# Minibinder mutations against a cupin domain-containing protein from Pseudomonadota

Target sequence: MANDVSTITKPGSKSGAKPGMKAGYSSAKKPVMVPGRRDFFAYRDLGVKDASNGTMRAQLTTAITGMTQPTGWHYHVCDHQFVYALKGWVELEFENGETCRLEAGDSVYIPGGLHHNELRTSDDLEILEVSVPGEIGTVPVDPPAKRA

Starting binder sequence: DEEEELELELSEEMEKHRDNPDGFIEYLRKVRREYIEKNGEKGIEKLDKLLQKEHQKFVKKYNEQ

Here is the predicted structure of the unmutated complex.
Amino acid sequence: MANDVSTITKPGSKSGAKPGMKAGYSSAKKPVMVPGRRDFFAYRDLGVKDASNGTMRAQLTTAITGMTQPTGWHYHVCDHQFVYALKGWVELEFENGETCRLEAGDSVYIPGGLHHNELRTSDDLEILEVSVPGEIGTVPVDPPAKRA
Amino acid sequence: DEEEELELELSEEMEKHRDNPDGFIEYLRKVRREYIEKNGEKGIEKLDKLLQKEHQKFVKKYNEQ
Repeated sequence: MANDVSTITKPGSKSGAKPGMKAGYSSAKKPVMVPGRRDFFAYRDLGVKDASNGTMRAQLTTAITGMTQPTGWHYHVCDHQFVYALKGWVELEFENGETCRLEAGDSVYIPGGLHHNELRTSDDLEILEVSVPGEIGTVPVDPPAKRA
Repeated sequence: DEEEELELELSEEMEKHRDNPDGFIEYLRKVRREYIEKNGEKGIEKLDKLLQKEHQKFVKKYNEQ
């Protein structure tokens, strides 16, 4: 039998959120535009890094002209990256030789350290990128050795 | 000439969309599509660099206001 404590909650009860974390709102009517690595993309910050106290990042990446060249083989210094395509498509290749074409409605998970390369995009690509933690690094690498 | 007309149009459209980054991006895409319809991909690399540079100018001005 549980000891019942009053179910009445005092006004202003404490938040259930972890310290330093808050709801983060981003309006498409007043986007926060930020610089990024590639001139052929536009980047919109969604406020998640600030709201999550650095534990998570989310941004929209939008093609201006489409890719003019592959991004080159690289990996990210992070725990997790998640990508969801909202419009258009992007072609990816991975160190194990697999490729995929991420079209609107598709998603891909890329763990930190996994070598990959973005080959081509449509000129109207729009993707949501989420990463954990909020600060990530990108390290260029040589292409993997060809397999016989 | 057509390059001078485009640069003038880009300046006007940048001001028109000063509070609307998505609208400016859609305009740049429209310019690119119309170029390809007329010329194919001949000269597209030069156009792409111009459009990317104009977008960078836009973002800088957008962030400074």

All structures and mutation effects here are computed predictions, not experimental measurements.

## 1. p.Arg29His/p.Gln56Arg

This pair of binder mutations is predicted to improve binding, and the mutant becomes the running best. In helix 2, Arg29 sat near the like charge of target Lys87. The largely neutral His29 avoids this, keeps the hydrogen bond to the target's Ala63 backbone and adds one to the Asp123 backbone. In helix 3, Arg56 turns a hydrogen bond with target Asp39 into a salt bridge. Either change could account for the gain.

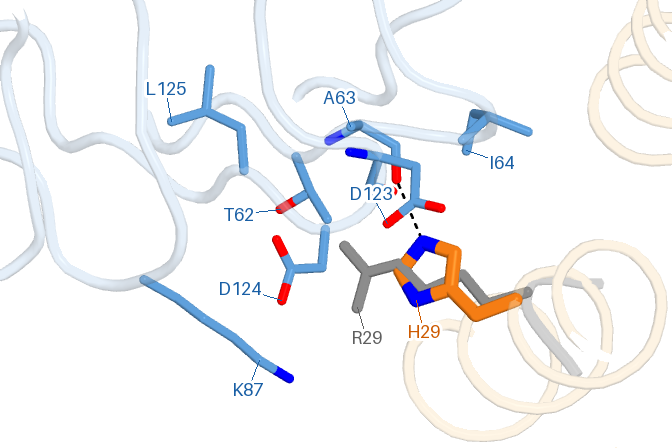
The p.Arg29His site, with the old side chain gray, the new one orange and target residues, including Ala63, Lys87 and Asp123, blue. Each close-up shows one of several predicted models, with close polar atoms joined by dashes; the text counts only contacts that most of the models share.

## 2. p.Leu28Val/p.Tyr62Asp

The result is a large predicted loss, with no reliable bound structure. Binder Leu28 only grazed target Ile64, whereas Tyr62 lay against target Met33 and hydrogen-bonded to the Pro31 backbone. A short, charged aspartate seems ill suited to that nonpolar patch, though shrinking Leu28 may also disturb the binder's own packing.

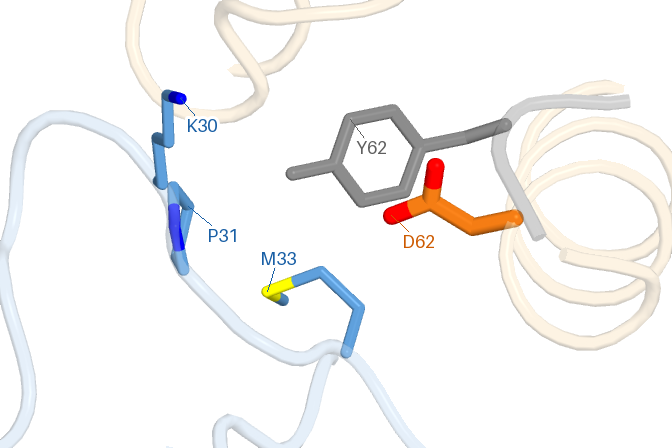
The p.Tyr62Asp site with target Lys30, Pro31 and Met33.

## 3. p.Gln52Arg/p.His55Gln

These helix 3 mutations are predicted to weaken binding. Arg52 preserves the glutamine's packing against target Asp39 and Phe40 and its hydrogen bond to Thr65. Gln55 still touches target Ile64 but loses Ala42, hinting that a ring fills this spot better. Binder Ile25 also leaves target Ile64, and the Arg56 salt bridge disappears.

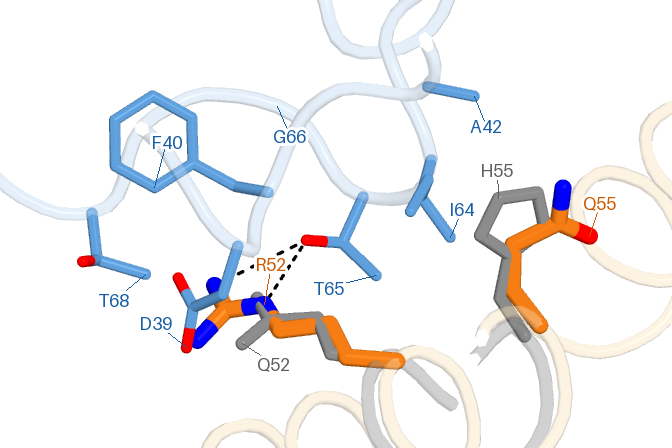
The p.Gln52Arg/p.His55Gln sites with target Asp39, Phe40, Ala42, Ile64 and Thr65.

## 4. p.Arg32Lys/p.Glu54Met

A predicted gain makes this mutant the running best. Lys32, in helix 2, retains the salt bridge to target Asp123 and the hydrogen bond to the Thr65 backbone, while its packing shifts from Thr65 to Asp123. Binder Glu26 gains a salt bridge to target Lys87. Position 54 has no lasting target contact before or after, so any contribution from it is presumably indirect.

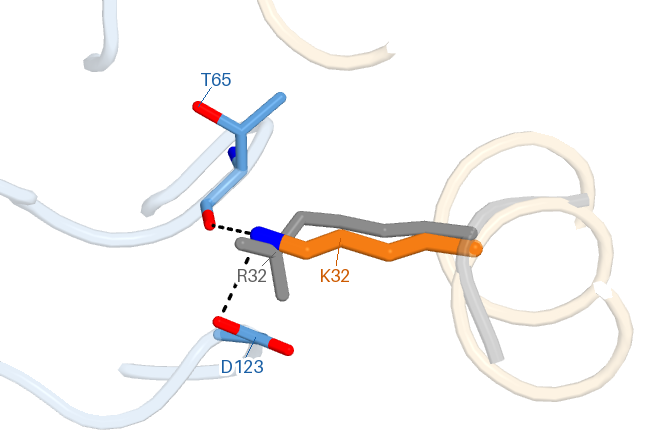
The p.Arg32Lys site with target Thr65 and Asp123.

## 5. p.Lys32Pro/p.Val59Phe

This combination is predicted to impair binding severely, and no dependable complex emerges. Proline removes the charge paired with target Asp123 and, lacking a backbone NH, may disrupt helix 2. Phenylalanine adds bulk where binder Val59 only brushed target Met33. Either could be responsible.

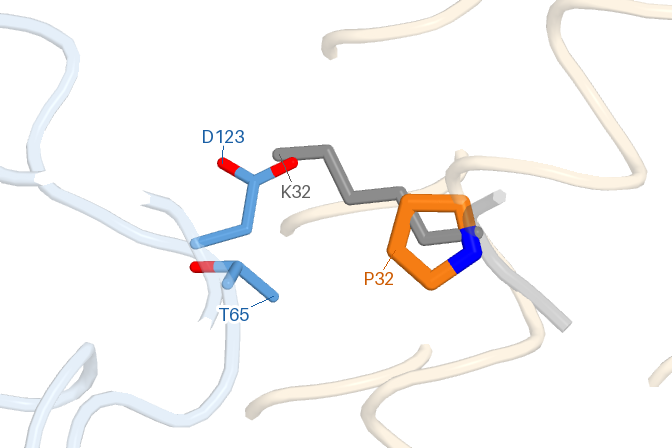
The p.Lys32Pro site, overlaid on the earlier design's pose, with target Thr65 and Asp123.

## 6. p.Ile25Leu/p.Asp48Tyr

Here the predicted loss is large. Leu25 contacts target Thr62 and Ile64 just as isoleucine did, and Tyr48 extends the aspartate's contact with target Thr65 to Gly66 and Thr68. However, binder Glu26 loses its salt bridge to target Lys87, and binder His29 no longer rests against target Asp124. The altered shapes may displace helix 2, offsetting the added contact.

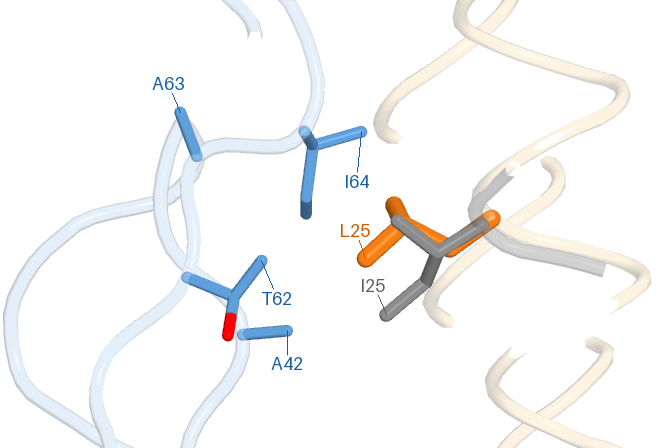
The p.Ile25Leu site with target Ala42, Thr62, Ala63 and Ile64.

## 7. p.Gln52Val/p.Tyr62Asp

The two mutations are predicted to weaken binding. Val52 still meets target Asp39 and Phe40 but cannot hydrogen-bond to Thr65, and Asp62 gives up the tyrosine's hold on target Pro31 and Met33. Binder Pro21 and Asn63 also lose target Met33, and His55 loses target Ala42, suggesting that this end of the interface loosens.

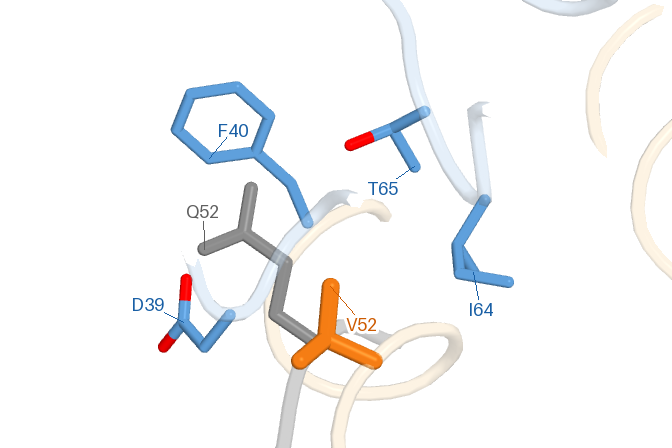
The p.Gln52Val site with target Asp39, Phe40, Ile64 and Thr65.

## 8. p.His55Tyr

This single mutation is predicted to strengthen binding and joins the running best. Tyr55 sits against the same target residues as histidine, Ala42 and Ile64. Its larger, more hydrophobic ring probably covers these nonpolar side chains more fully, consistent with the lost Ala42 contact when glutamine occupied the position.

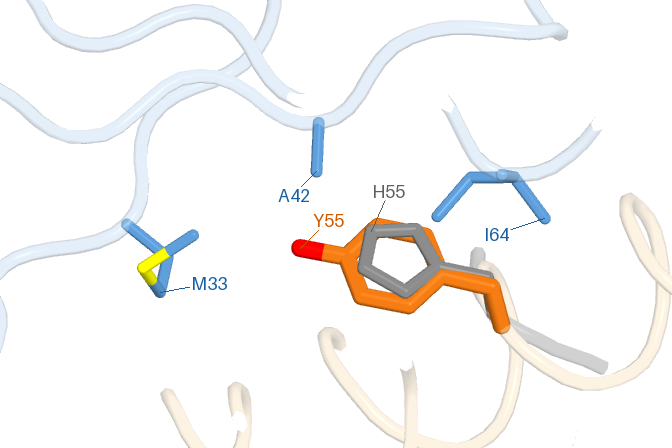
The p.His55Tyr site with target Met33, Ala42 and Ile64.

## 9. p.Leu51Lys

Lysine at this helix 3 position brings a predicted loss. It keeps the leucine's contact with target Thr65, adds packing against Ile64 and hydrogen-bonds to the Ile64 backbone. The cost of partly burying a charge, with no acidic partner, likely outweighs those additions.

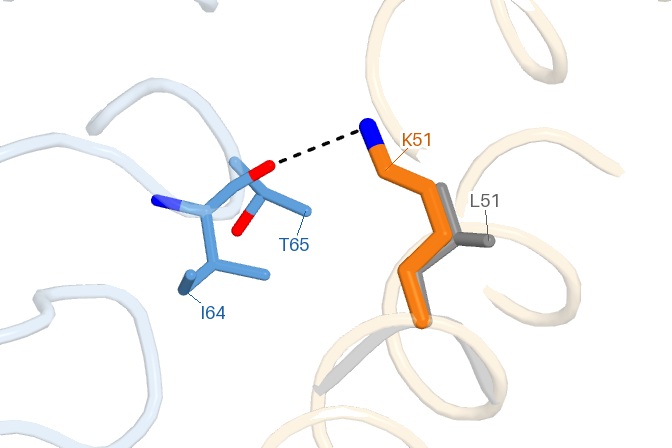
The p.Leu51Lys site with target Ile64 and Thr65.

## 10. p.Ile25Lys/p.Glu26Pro

These neighboring mutations are predicted to impair binding greatly. Lys25 trades packing against target Thr62 for a hydrogen bond and places a charge near the nonpolar Ile64. Pro26 abolishes the salt bridge to target Lys87 and may distort helix 2. Binder His29 switches its hydrogen bond from the target's Ala63 backbone to that of Ile64, and new hydrogen bonds from binder Lys32 and Asp48 to target Thr65 apparently do not compensate.

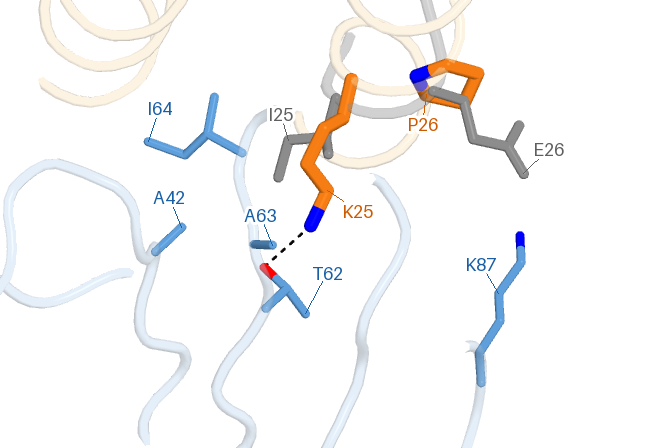
The p.Ile25Lys/p.Glu26Pro sites with target Thr62, Ile64 and Lys87.

## 11. p.Lys32Met/p.Val59Trp

A large predicted loss follows, and the binder cannot be placed reliably on the target. Methionine suits a helix but cannot form the lysine's salt bridge to target Asp123, while tryptophan may crowd target Met33. As in mutant 5, charge removal at 32 accompanies bulk at 59, so their effects cannot be separated.

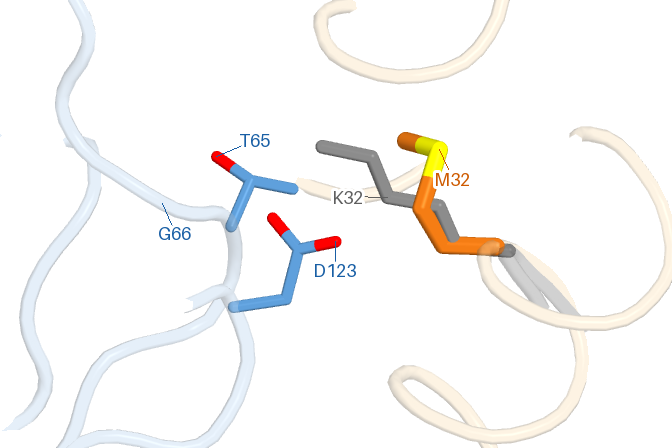
The p.Lys32Met site, overlaid on the earlier design's pose, with target Thr65, Gly66 and Asp123.

## 12. p.Leu28Met/p.Leu51Lys

This mutant is predicted to weaken binding sharply. Lys51 makes the same contacts with target Ile64 and Thr65 as in mutant 9, and Met28 presses against Ile64, which leucine scarcely reached. The loss exceeds that with Lys51 alone, so methionine appears to add a cost in this setting, although the contacts do not show why.

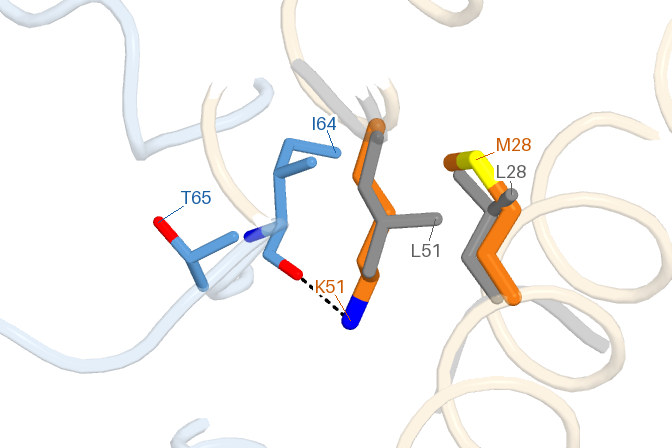
The p.Leu28Met/p.Leu51Lys sites with target Ile64 and Thr65.

## 13. p.Arg56Leu/p.Tyr62Leu

Together these leucines are predicted to impair binding. Leu56 loses the salt bridge to target Asp39 and finds no stable replacement. Leu62 retains target Met33 but gives up both the packing against Pro31 and the hydrogen bond to its backbone. Hydrophobicity alone may not replace the tyrosine's reach and hydroxyl group.

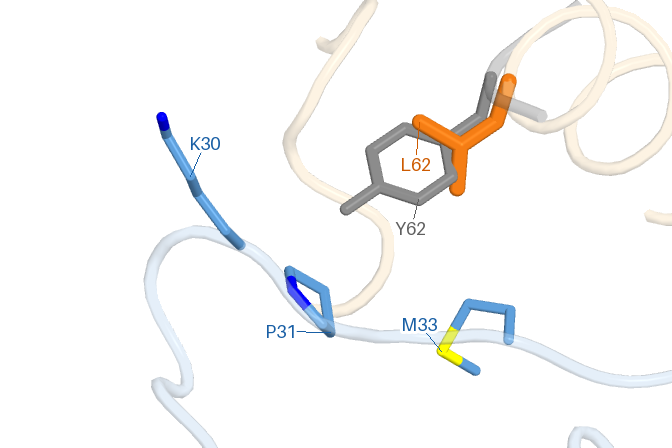
The p.Tyr62Leu site with target Lys30, Pro31 and Met33.

## 14. p.Gln52Ile

The outcome is a predicted loss. Like valine, isoleucine keeps contact with target Asp39 and Phe40 but cannot hydrogen-bond to Thr65. Farther along helix 3, binder Val59 and Tyr62 lose target Met33, and Tyr62 loses its hydrogen bond to target Pro31. Gln52 may therefore help position the whole helix.

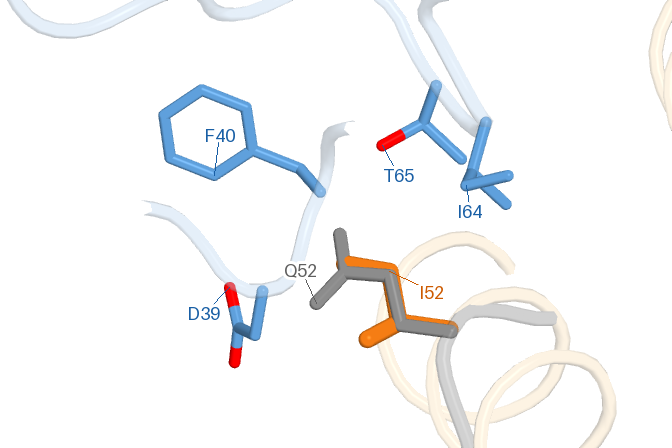
The p.Gln52Ile site with target Asp39, Phe40, Ile64 and Thr65.

## 15. p.Arg56Gln

Restoring the original glutamine leaves predicted binding essentially unchanged, and the running best keeps Arg56. The salt bridge to target Asp39 gives way to glancing contact with Asp39 and Phe41. That bridge thus seems dispensable here, pointing toward His29 for the gain in mutant 1 and Leu62 for the loss in mutant 13, though neither was tested alone.

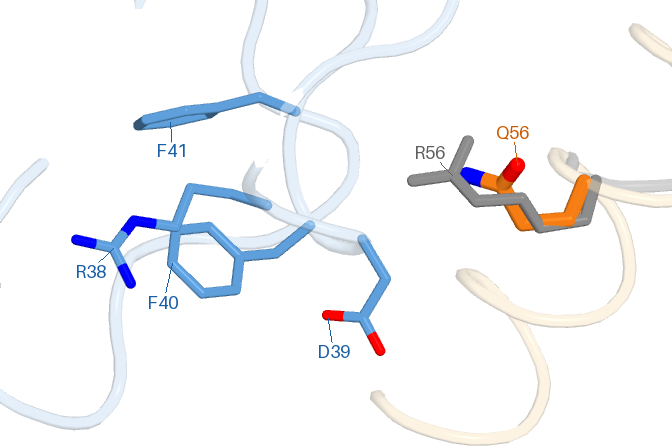
The p.Arg56Gln site with target Arg38, Asp39, Phe40 and Phe41.

## 16. p.Glu26Asp/p.Asp48His

This pair is predicted to weaken binding. Asp26 keeps the negative charge but hardly reaches target Lys87, probably because it is shorter than glutamate. His48 maintains contact with target Thr65 and adds Thr68, while binder Lys32 gains a hydrogen bond to the target's Thr65 backbone. As in mutant 6, a ring at 48 coincides with loss of the Lys87 salt bridge, so either mutation could matter.

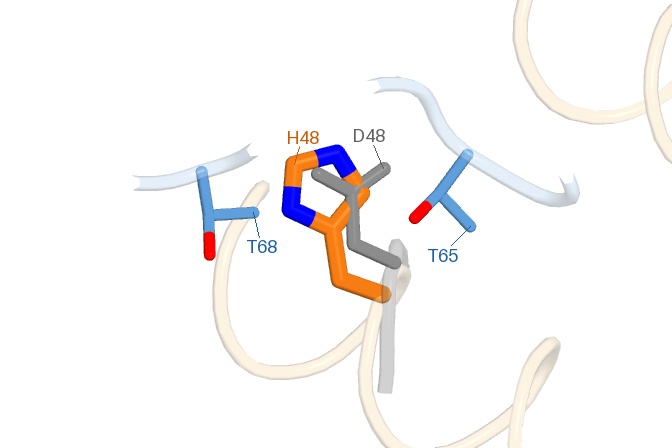
The p.Asp48His site with target Thr65 and Thr68.

## What the predictions favor

The overall best is mutant 8, which carries p.Arg29His/p.Arg32Lys/p.Glu54Met/p.His55Tyr/p.Gln56Arg. It has a confidently modelled interface and is predicted to bind far better than the starting design.

Final binder sequence: DEEEELELELSEEMEKHRDNPDGFIEYLHKVKREYIEKNGEKGIEKLDKLLQKMYRKFVKKYNEQ

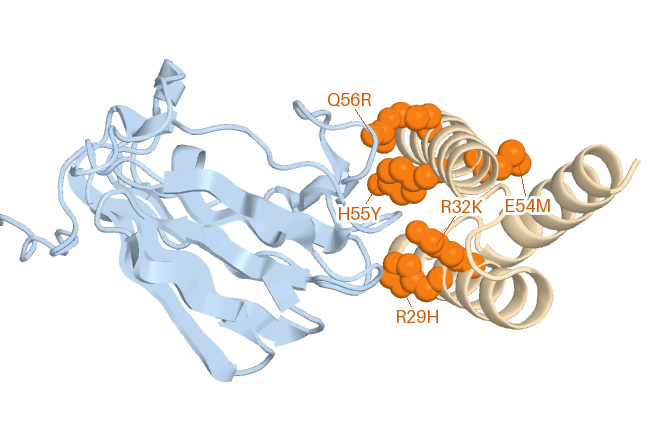
The final complex, with the target pale blue, the binder pale orange and side chains that differ from the start as orange spheres.

Around target Ala42, Thr62, Ile64 and Thr65, the predictions favor well-fitted, uncharged binder side chains: Ile25, Leu28, Leu51 and an aromatic Tyr55. Gln52 appears to suit target Thr65 by supplying a hydrogen bond. At target Pro31 and Met33, they favor a compact Val59 and a Tyr62 that both packs and hydrogen-bonds, supported by binder Pro21 and Asn63.

On helix 2, the favored arrangement is a long acidic Glu26 facing target Lys87, a largely neutral His29 hydrogen-bonding to the target backbone and a positive Lys32 facing target Asp123. Position 56 accepts either arginine or glutamine.

The clearest changes to avoid, each a predicted loss on its own, are lysine at 51 and isoleucine at 52. Evidence from paired mutations also argues against prolines at 26 or 32, removing the charge at 32, rings at 48 or 59, and replacing Ile25, Leu28 or Tyr62. Several mutants gain contacts yet are predicted to bind more weakly, so fit and chemistry appear to matter more than added contact.